Editing a nanobody against an actinomycete polyketide cyclase

The target is a polyketide cyclase / dehydrase and lipid transport protein from Actinomycetes.

Target sequence: MQDVEVRRHVAAPVERVWELATDLEGAPRVVSGIESVEVLTPGPFAVGTRWRETRRIFGRSATEEMTVTAVEPHRSYTTEASGPGVRYVSGFAFAPSAGGGTDVTASFGAEPTTTVARVLGALTAPLGRRAIAKALAQDVADIATAAERG

Starting nanobody, numbered sequentially along the chain: QVQLVESGGGLVQAGDSLTLSCAASGRTFSIQYMGWFRQHPGKEREFVASISWSGSTTYYADSVKGRFTISRDDVKNMVYLQMNSLKPEDTAVYYCAANDIEAESKLAELYDYWGQGTQVTVSS

All structures and outcomes here come from computed predictions of the interface, not from measurements of binding.

Problem. The nanobody's Ser105, in CDR3, hydrogen-bonds to the backbone of target Glu5. What does Ser105Asn do?

Solution. The variant is less likely to bind, by the model, so the start remains the running best. Asn105 only grazes Glu5, probably because its longer side chain cannot place a hydrogen bond where serine does.

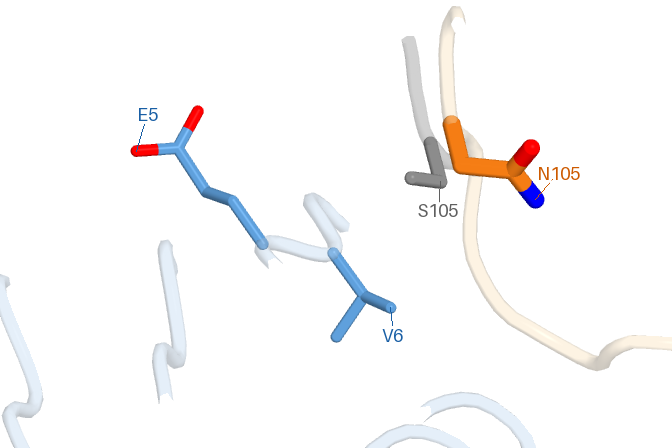
Ser105Asn beside target Glu5 and Val6, with the old side chain gray, the new one orange and target residues blue. These views use one predicted model apiece and draw its polar contacts as dashes; only those that persist from model to model count as bonds in the text.

Problem. Leu107 in CDR3 makes only faint contact with target Asp3, Val4 and Glu5. How does Leu107Gln fare?

Solution. By the model, binding is more likely, and this becomes the running best. Gln107 hydrogen-bonds to the backbone of Asp3 and Glu5 and rests against Val4, while binder Glu104 gains packing on target Arg7. An amide seems to suit this exposed backbone, which leucine's side chain cannot hydrogen-bond to.

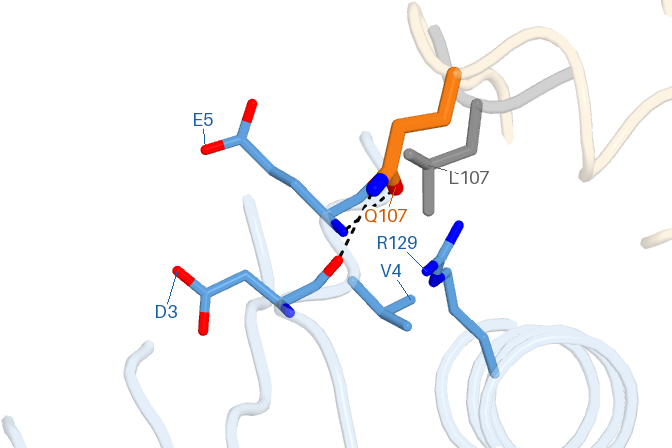
Leu107Gln with target Asp3, Val4, Glu5 and Arg129.

Problem. Ala103 in CDR3 sits between target Val6, on a strand, and Ala137, on a helix. What follows from Ala103Tyr?

Solution. The variant is far less likely to bind, by the model, and is dropped. Tyr103 touches the same residues, but binder Tyr59 and Glu102 lose backbone hydrogen bonds with target His9 and Arg8, despite gains along the helix. The ring probably crowds the site and displaces its neighbours.

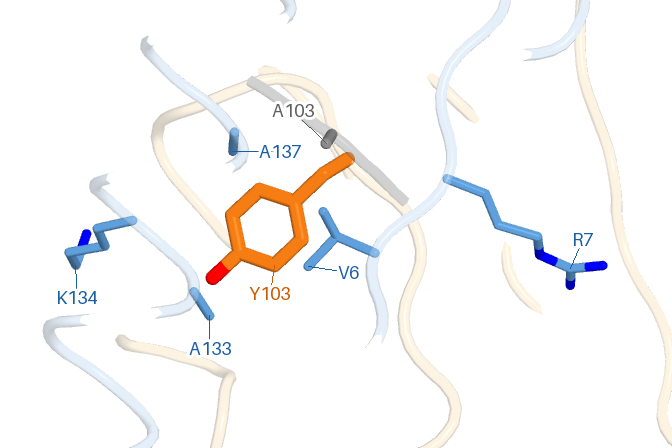
Ala103Tyr among target Val6, Arg7, Ala133, Lys134 and Ala137.

Problem. Glu109 in CDR3 forms a salt bridge with Arg129 on the target helix. What is the effect of Glu109Asp?

Solution. The model makes this variant more likely to bind, and it becomes the running best. Asp109 keeps the bridge, binder Gln107 gains contact with target Glu5 and a hydrogen bond to Arg129, and binder Ile101 meets target Ala133. The shorter acid may seat the loop more snugly.

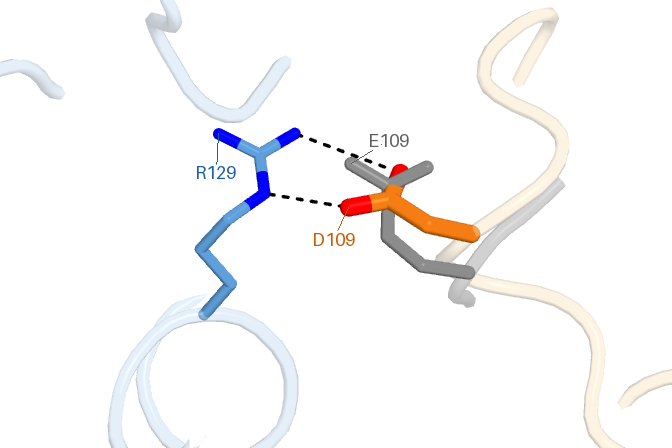
Glu109Asp beside target Arg129.

Problem. Gln107 now hydrogen-bonds to target Arg129 and the backbone of Asp3 and Glu5. What happens with Gln107Pro?

Solution. Binding becomes less likely, by the model, so glutamine stays. Pro107 merely brushes Arg129, and binder Ser105 and Glu102 lose their hydrogen bond and salt bridge to the target strand. Proline cannot donate hydrogen bonds and may also bend the loop.

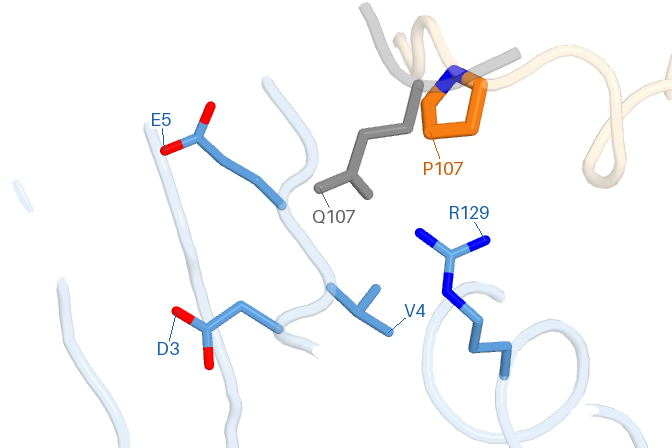
Gln107Pro with target Asp3, Val4, Glu5 and Arg129.

Problem. Ile101 in CDR3 lies against target Ala133 and Lys134. How does Ile101Gln compare?

Solution. It is about as likely to bind, by the model, and the running best stands. Gln101 keeps only the Lys134 contact, and binder Gln107 loses its bond to target Arg129. New packing by binder Asp109 and Leu110 may compensate.

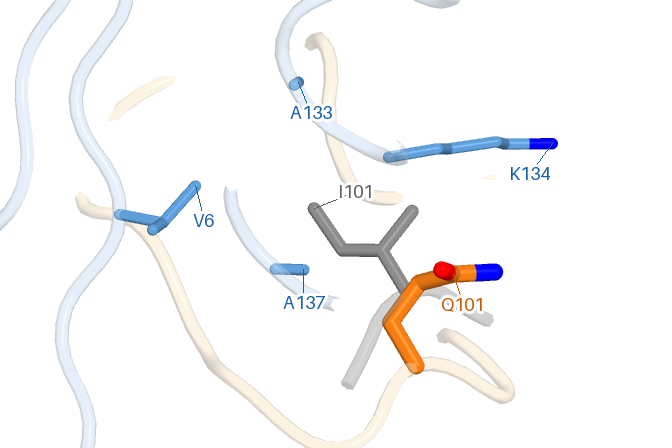
Ile101Gln near target Val6, Ala133, Lys134 and Ala137.

Problem. Besides its hydrogen bonds, Gln107 rests on target Val4 and Glu5. What does Gln107Tyr do?

Solution. By the model, the variant is much less likely to bind, and it is set aside. Tyr107 still covers Val4 and Glu5 but makes none of glutamine's hydrogen bonds. Packing alone appears insufficient here.

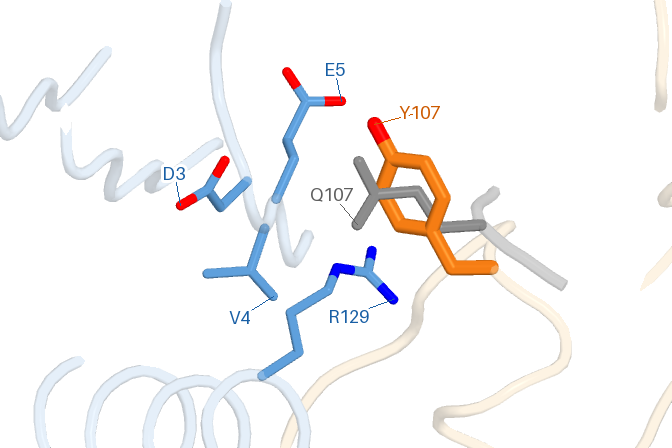
Gln107Tyr with target Asp3, Val4, Glu5 and Arg129.

Problem. Tyr59 in CDR2 leans on target Arg7, and Leu110 in CDR3 on target Arg129 and Ala133. How does Tyr59Trp + Leu110Tyr fare?

Solution. The pair is far less likely to bind, by the model, and is not kept. Trp59 touches Glu5 and Arg7, and Tyr110 touches Val6 and Ala133, while binder Ile101 and Lys106 lose contacts. Extra bulk may shift the loop, but neither edit can be singled out.

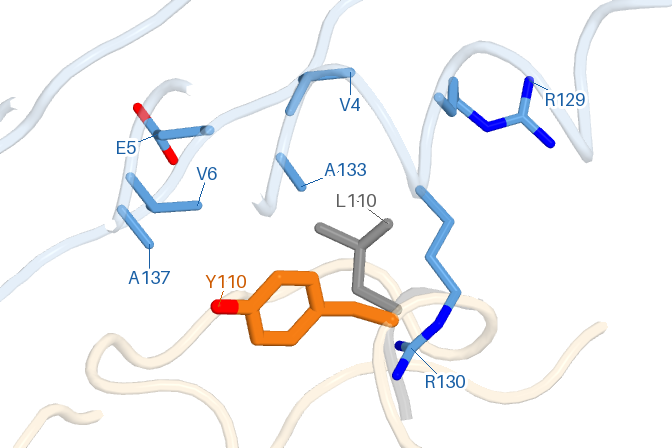
Leu110Tyr near target Val4, Val6, Arg129 and Ala133.

Problem. Glu102 in CDR3 holds target Arg8 by a salt bridge and a backbone hydrogen bond and touches Ala141, while Ser105 bonds to target Glu5. What comes of Glu102Ala + Ser105Lys?

Solution. The model finds binding far less likely, so the running best stays. No reliable placement emerges from which to read contacts. Removing the acid or crowding serine's site could each be responsible.

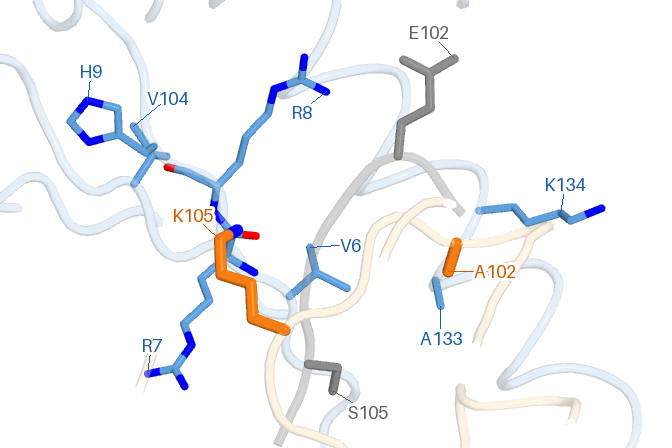
Glu102Ala + Ser105Lys laid onto the earlier pose, near target Val6, Arg7, Arg8 and Ala133.

Problem. Asp109 pairs with target Arg129. What is the effect of Asp109Arg?

Solution. This variant is much less likely to bind, by the model, and aspartate remains. Arg109 reaches the backbone of target Gln2 and Asp3 but lies close to Arg129, which loses its bond with binder Gln107. Trading attraction for repulsion probably outweighs the new hydrogen bonds.

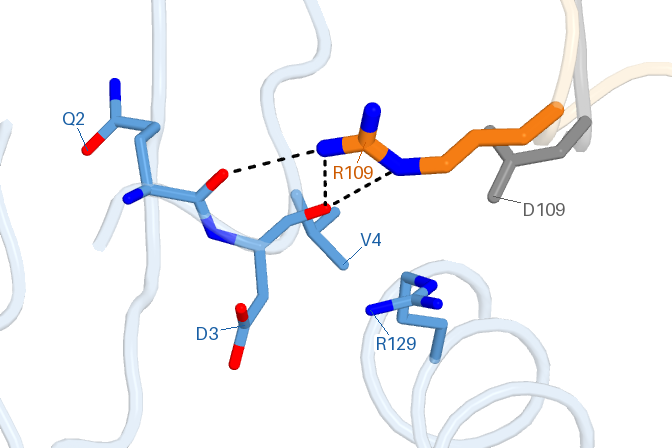
Asp109Arg with target Gln2, Asp3, Val4 and Arg129.

Problem. Gln107 bonds to the target backbone and, like Asp109, to target Arg129. What happens with Gln107Pro + Asp109Glu?

Solution. By the model, binding is far less likely, and both edits are discarded. The nanobody cannot be placed with confidence. Proline alone cost less, so the two changes probably compound, in keeping with the earlier preference for aspartate.

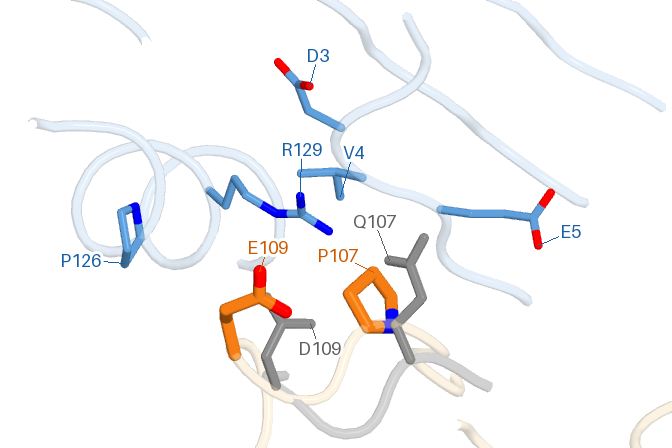
Gln107Pro + Asp109Glu near target Asp3, Val4, Glu5 and Arg129.

Problem. Ile101 touches target Ala133 and Lys134, and Asp112 in CDR3 rests against target Arg130 in a salt bridge. How does Ile101Tyr + Asp112Asn fare?

Solution. The variant is more likely to bind, by the model, and both edits enter the running best. Tyr101 extends along the helix to target Ala137. Asn112 hardly meets Arg130, but binder Asp109 gains a backbone hydrogen bond with it. Broader packing may help, though the edits' shares cannot be separated.

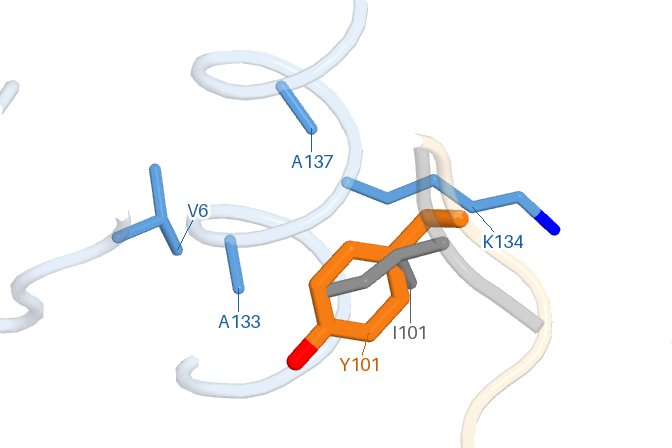
Ile101Tyr with target Val6, Ala133, Lys134 and Ala137.

Problem. Ala103 nestles against target Val6 and Ala137, and Ser105 bonds to target Glu5. What follows from Ala103Asp + Ser105Arg?

Solution. Binding is far less likely, by the model, and the running best is unchanged. The complex has no dependable structure. A charge in alanine's nonpolar site and a long chain in serine's place are both plausible causes.

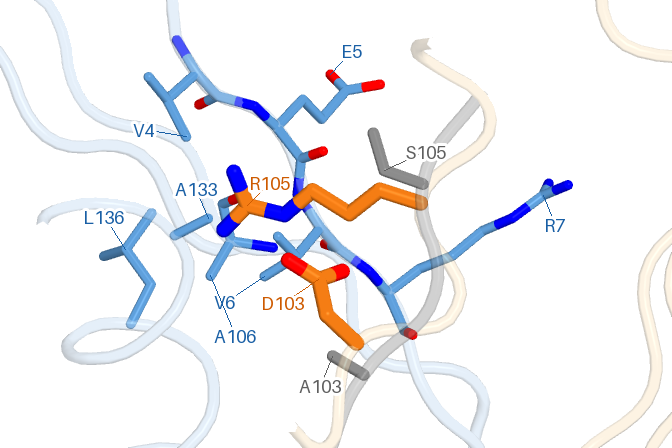
Ala103Asp + Ser105Arg laid onto the earlier pose, near target Val4, Glu5, Val6 and Ala133.

Problem. Tyr59 lies on target Arg7 and hydrogen-bonds to the His9 backbone, while Tyr101 covers target Ala133, Lys134 and Ala137. What does Tyr59Arg + Tyr101Lys do?

Solution. The model rates the pair much less likely to bind, so both tyrosines stay. Its position on the target is uncertain. Each edit swaps a ring for a positive charge near a positive target residue, and either could repel.

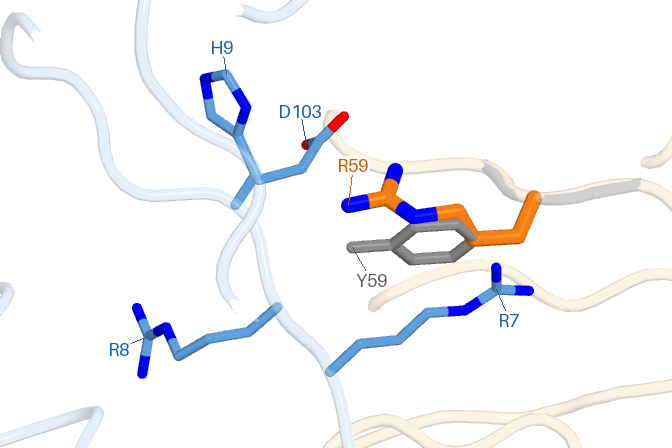
Tyr59Arg laid onto the earlier pose, near target Arg7, Arg8, His9 and Asp103.

Problem. Ser105 bonds to target Glu5, and Lys106 in CDR3 lies against target Arg7 despite their like charges. How does Ser105Lys + Lys106Arg compare?

Solution. It is far less likely to bind, by the model, and is dropped. No trustworthy binding arrangement appears. Lys105 is suspect, since every replacement of this serine has fared poorly, but it is not tested alone.

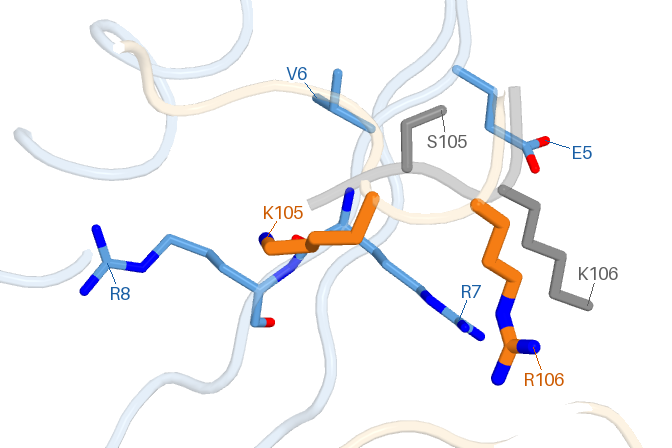
Ser105Lys + Lys106Arg laid onto the earlier pose, near target Glu5, Val6, Arg7 and Arg8.

Problem. Tyr111 in CDR3 only skims target Arg130. What is the effect of Tyr111His?

Solution. By the model, binding is about equally likely, and tyrosine is retained. His111 is just as peripheral, which probably explains the tolerance. Binder Lys106 also leaves target Arg7, with no evident net effect.

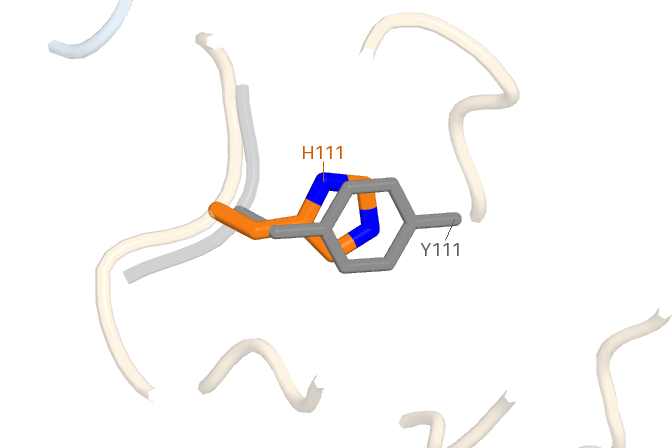
Tyr111His, with no target residue close enough to draw.

Problem. Ser105 offers its hydroxyl to the backbone of target Glu5. What happens with Ser105Asp?

Solution. The variant is far less likely to bind, by the model, so serine stays. Asp105 makes only glancing contact with target Glu5, Val6 and Ala133, and binder Gln107 also loses its bond to Glu5. A carboxylate cannot donate a hydrogen bond as serine can, and may be repelled by Glu5.

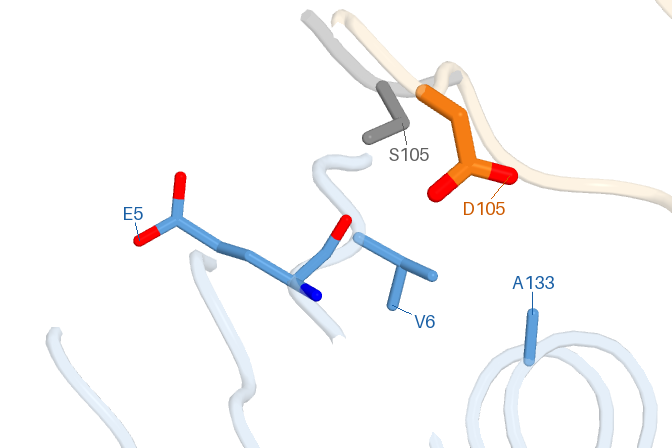
Ser105Asp with target Glu5, Val6 and Ala133.

Problem. Lys106 sits against target Arg7, and Gln107 hydrogen-bonds to target Asp3, Glu5 and Arg129. How does Lys106Asp + Gln107Pro fare?

Solution. The model makes binding much less likely, and the running best holds. No convincing complex is predicted. An acid near Arg7 might seem attractive, but proline is already unfavourable alone, so Asp106's own effect is unknown.

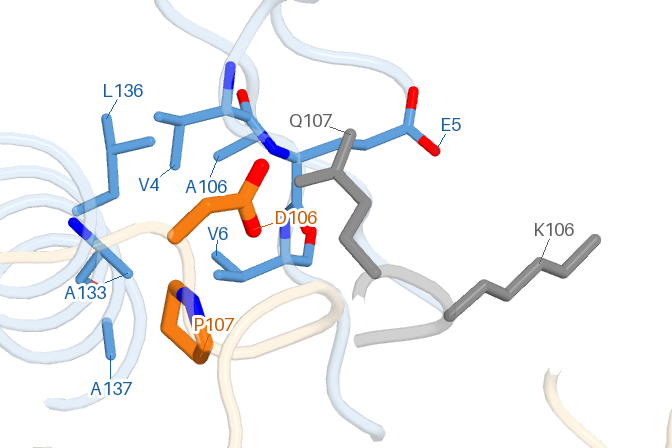
Lys106Asp + Gln107Pro laid onto the earlier pose, near target Val4, Glu5, Val6 and Ala133.

The overall best design carries Ile101Tyr + Leu107Gln + Glu109Asp + Asp112Asn. By the model, it is far more likely to bind than the start, and its interface is predicted with confidence.

Final sequence: QVQLVESGGGLVQAGDSLTLSCAASGRTFSIQYMGWFRQHPGKEREFVASISWSGSTTYYADSVKGRFTISRDDVKNMVYLQMNSLKPEDTAVYYCAANDYEAESKQADLYNYWGQGTQVTVSS

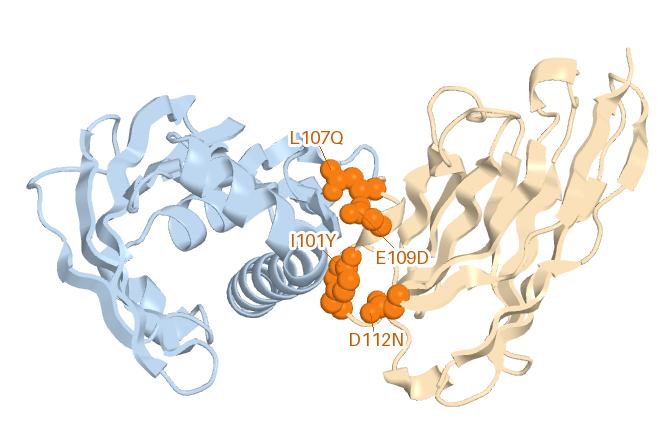
The whole final complex, with the target pale blue, the binder pale orange and the side chains that differ from the start as orange spheres.

The predictions favor a CDR3 that follows the target's strand from Val4 to His9 while resting on the helix from Arg129 to Ala141. Along the strand, they favor small Ser105 and the amide of Gln107 for backbone hydrogen bonds, with Tyr59 assisting from CDR2. Binder acids meet the target's arginines: Glu102 at Arg8, Glu104 at Arg7 and, preferably, the short Asp109 at Arg129. Small Ala103 and aliphatic Leu110 supply close packing, and the best design lays Tyr101 along the helix. Position 111 tolerates histidine, and the salt bridge from 112 appears dispensable, at least alongside Tyr101.

The predictions disfavor bulk at binder position 103, larger or charged residues at 105, proline or tyrosine at 107, and a positive charge at 109. They also caution against enlarging 59 and 110 together or making 59 and 101 both positive.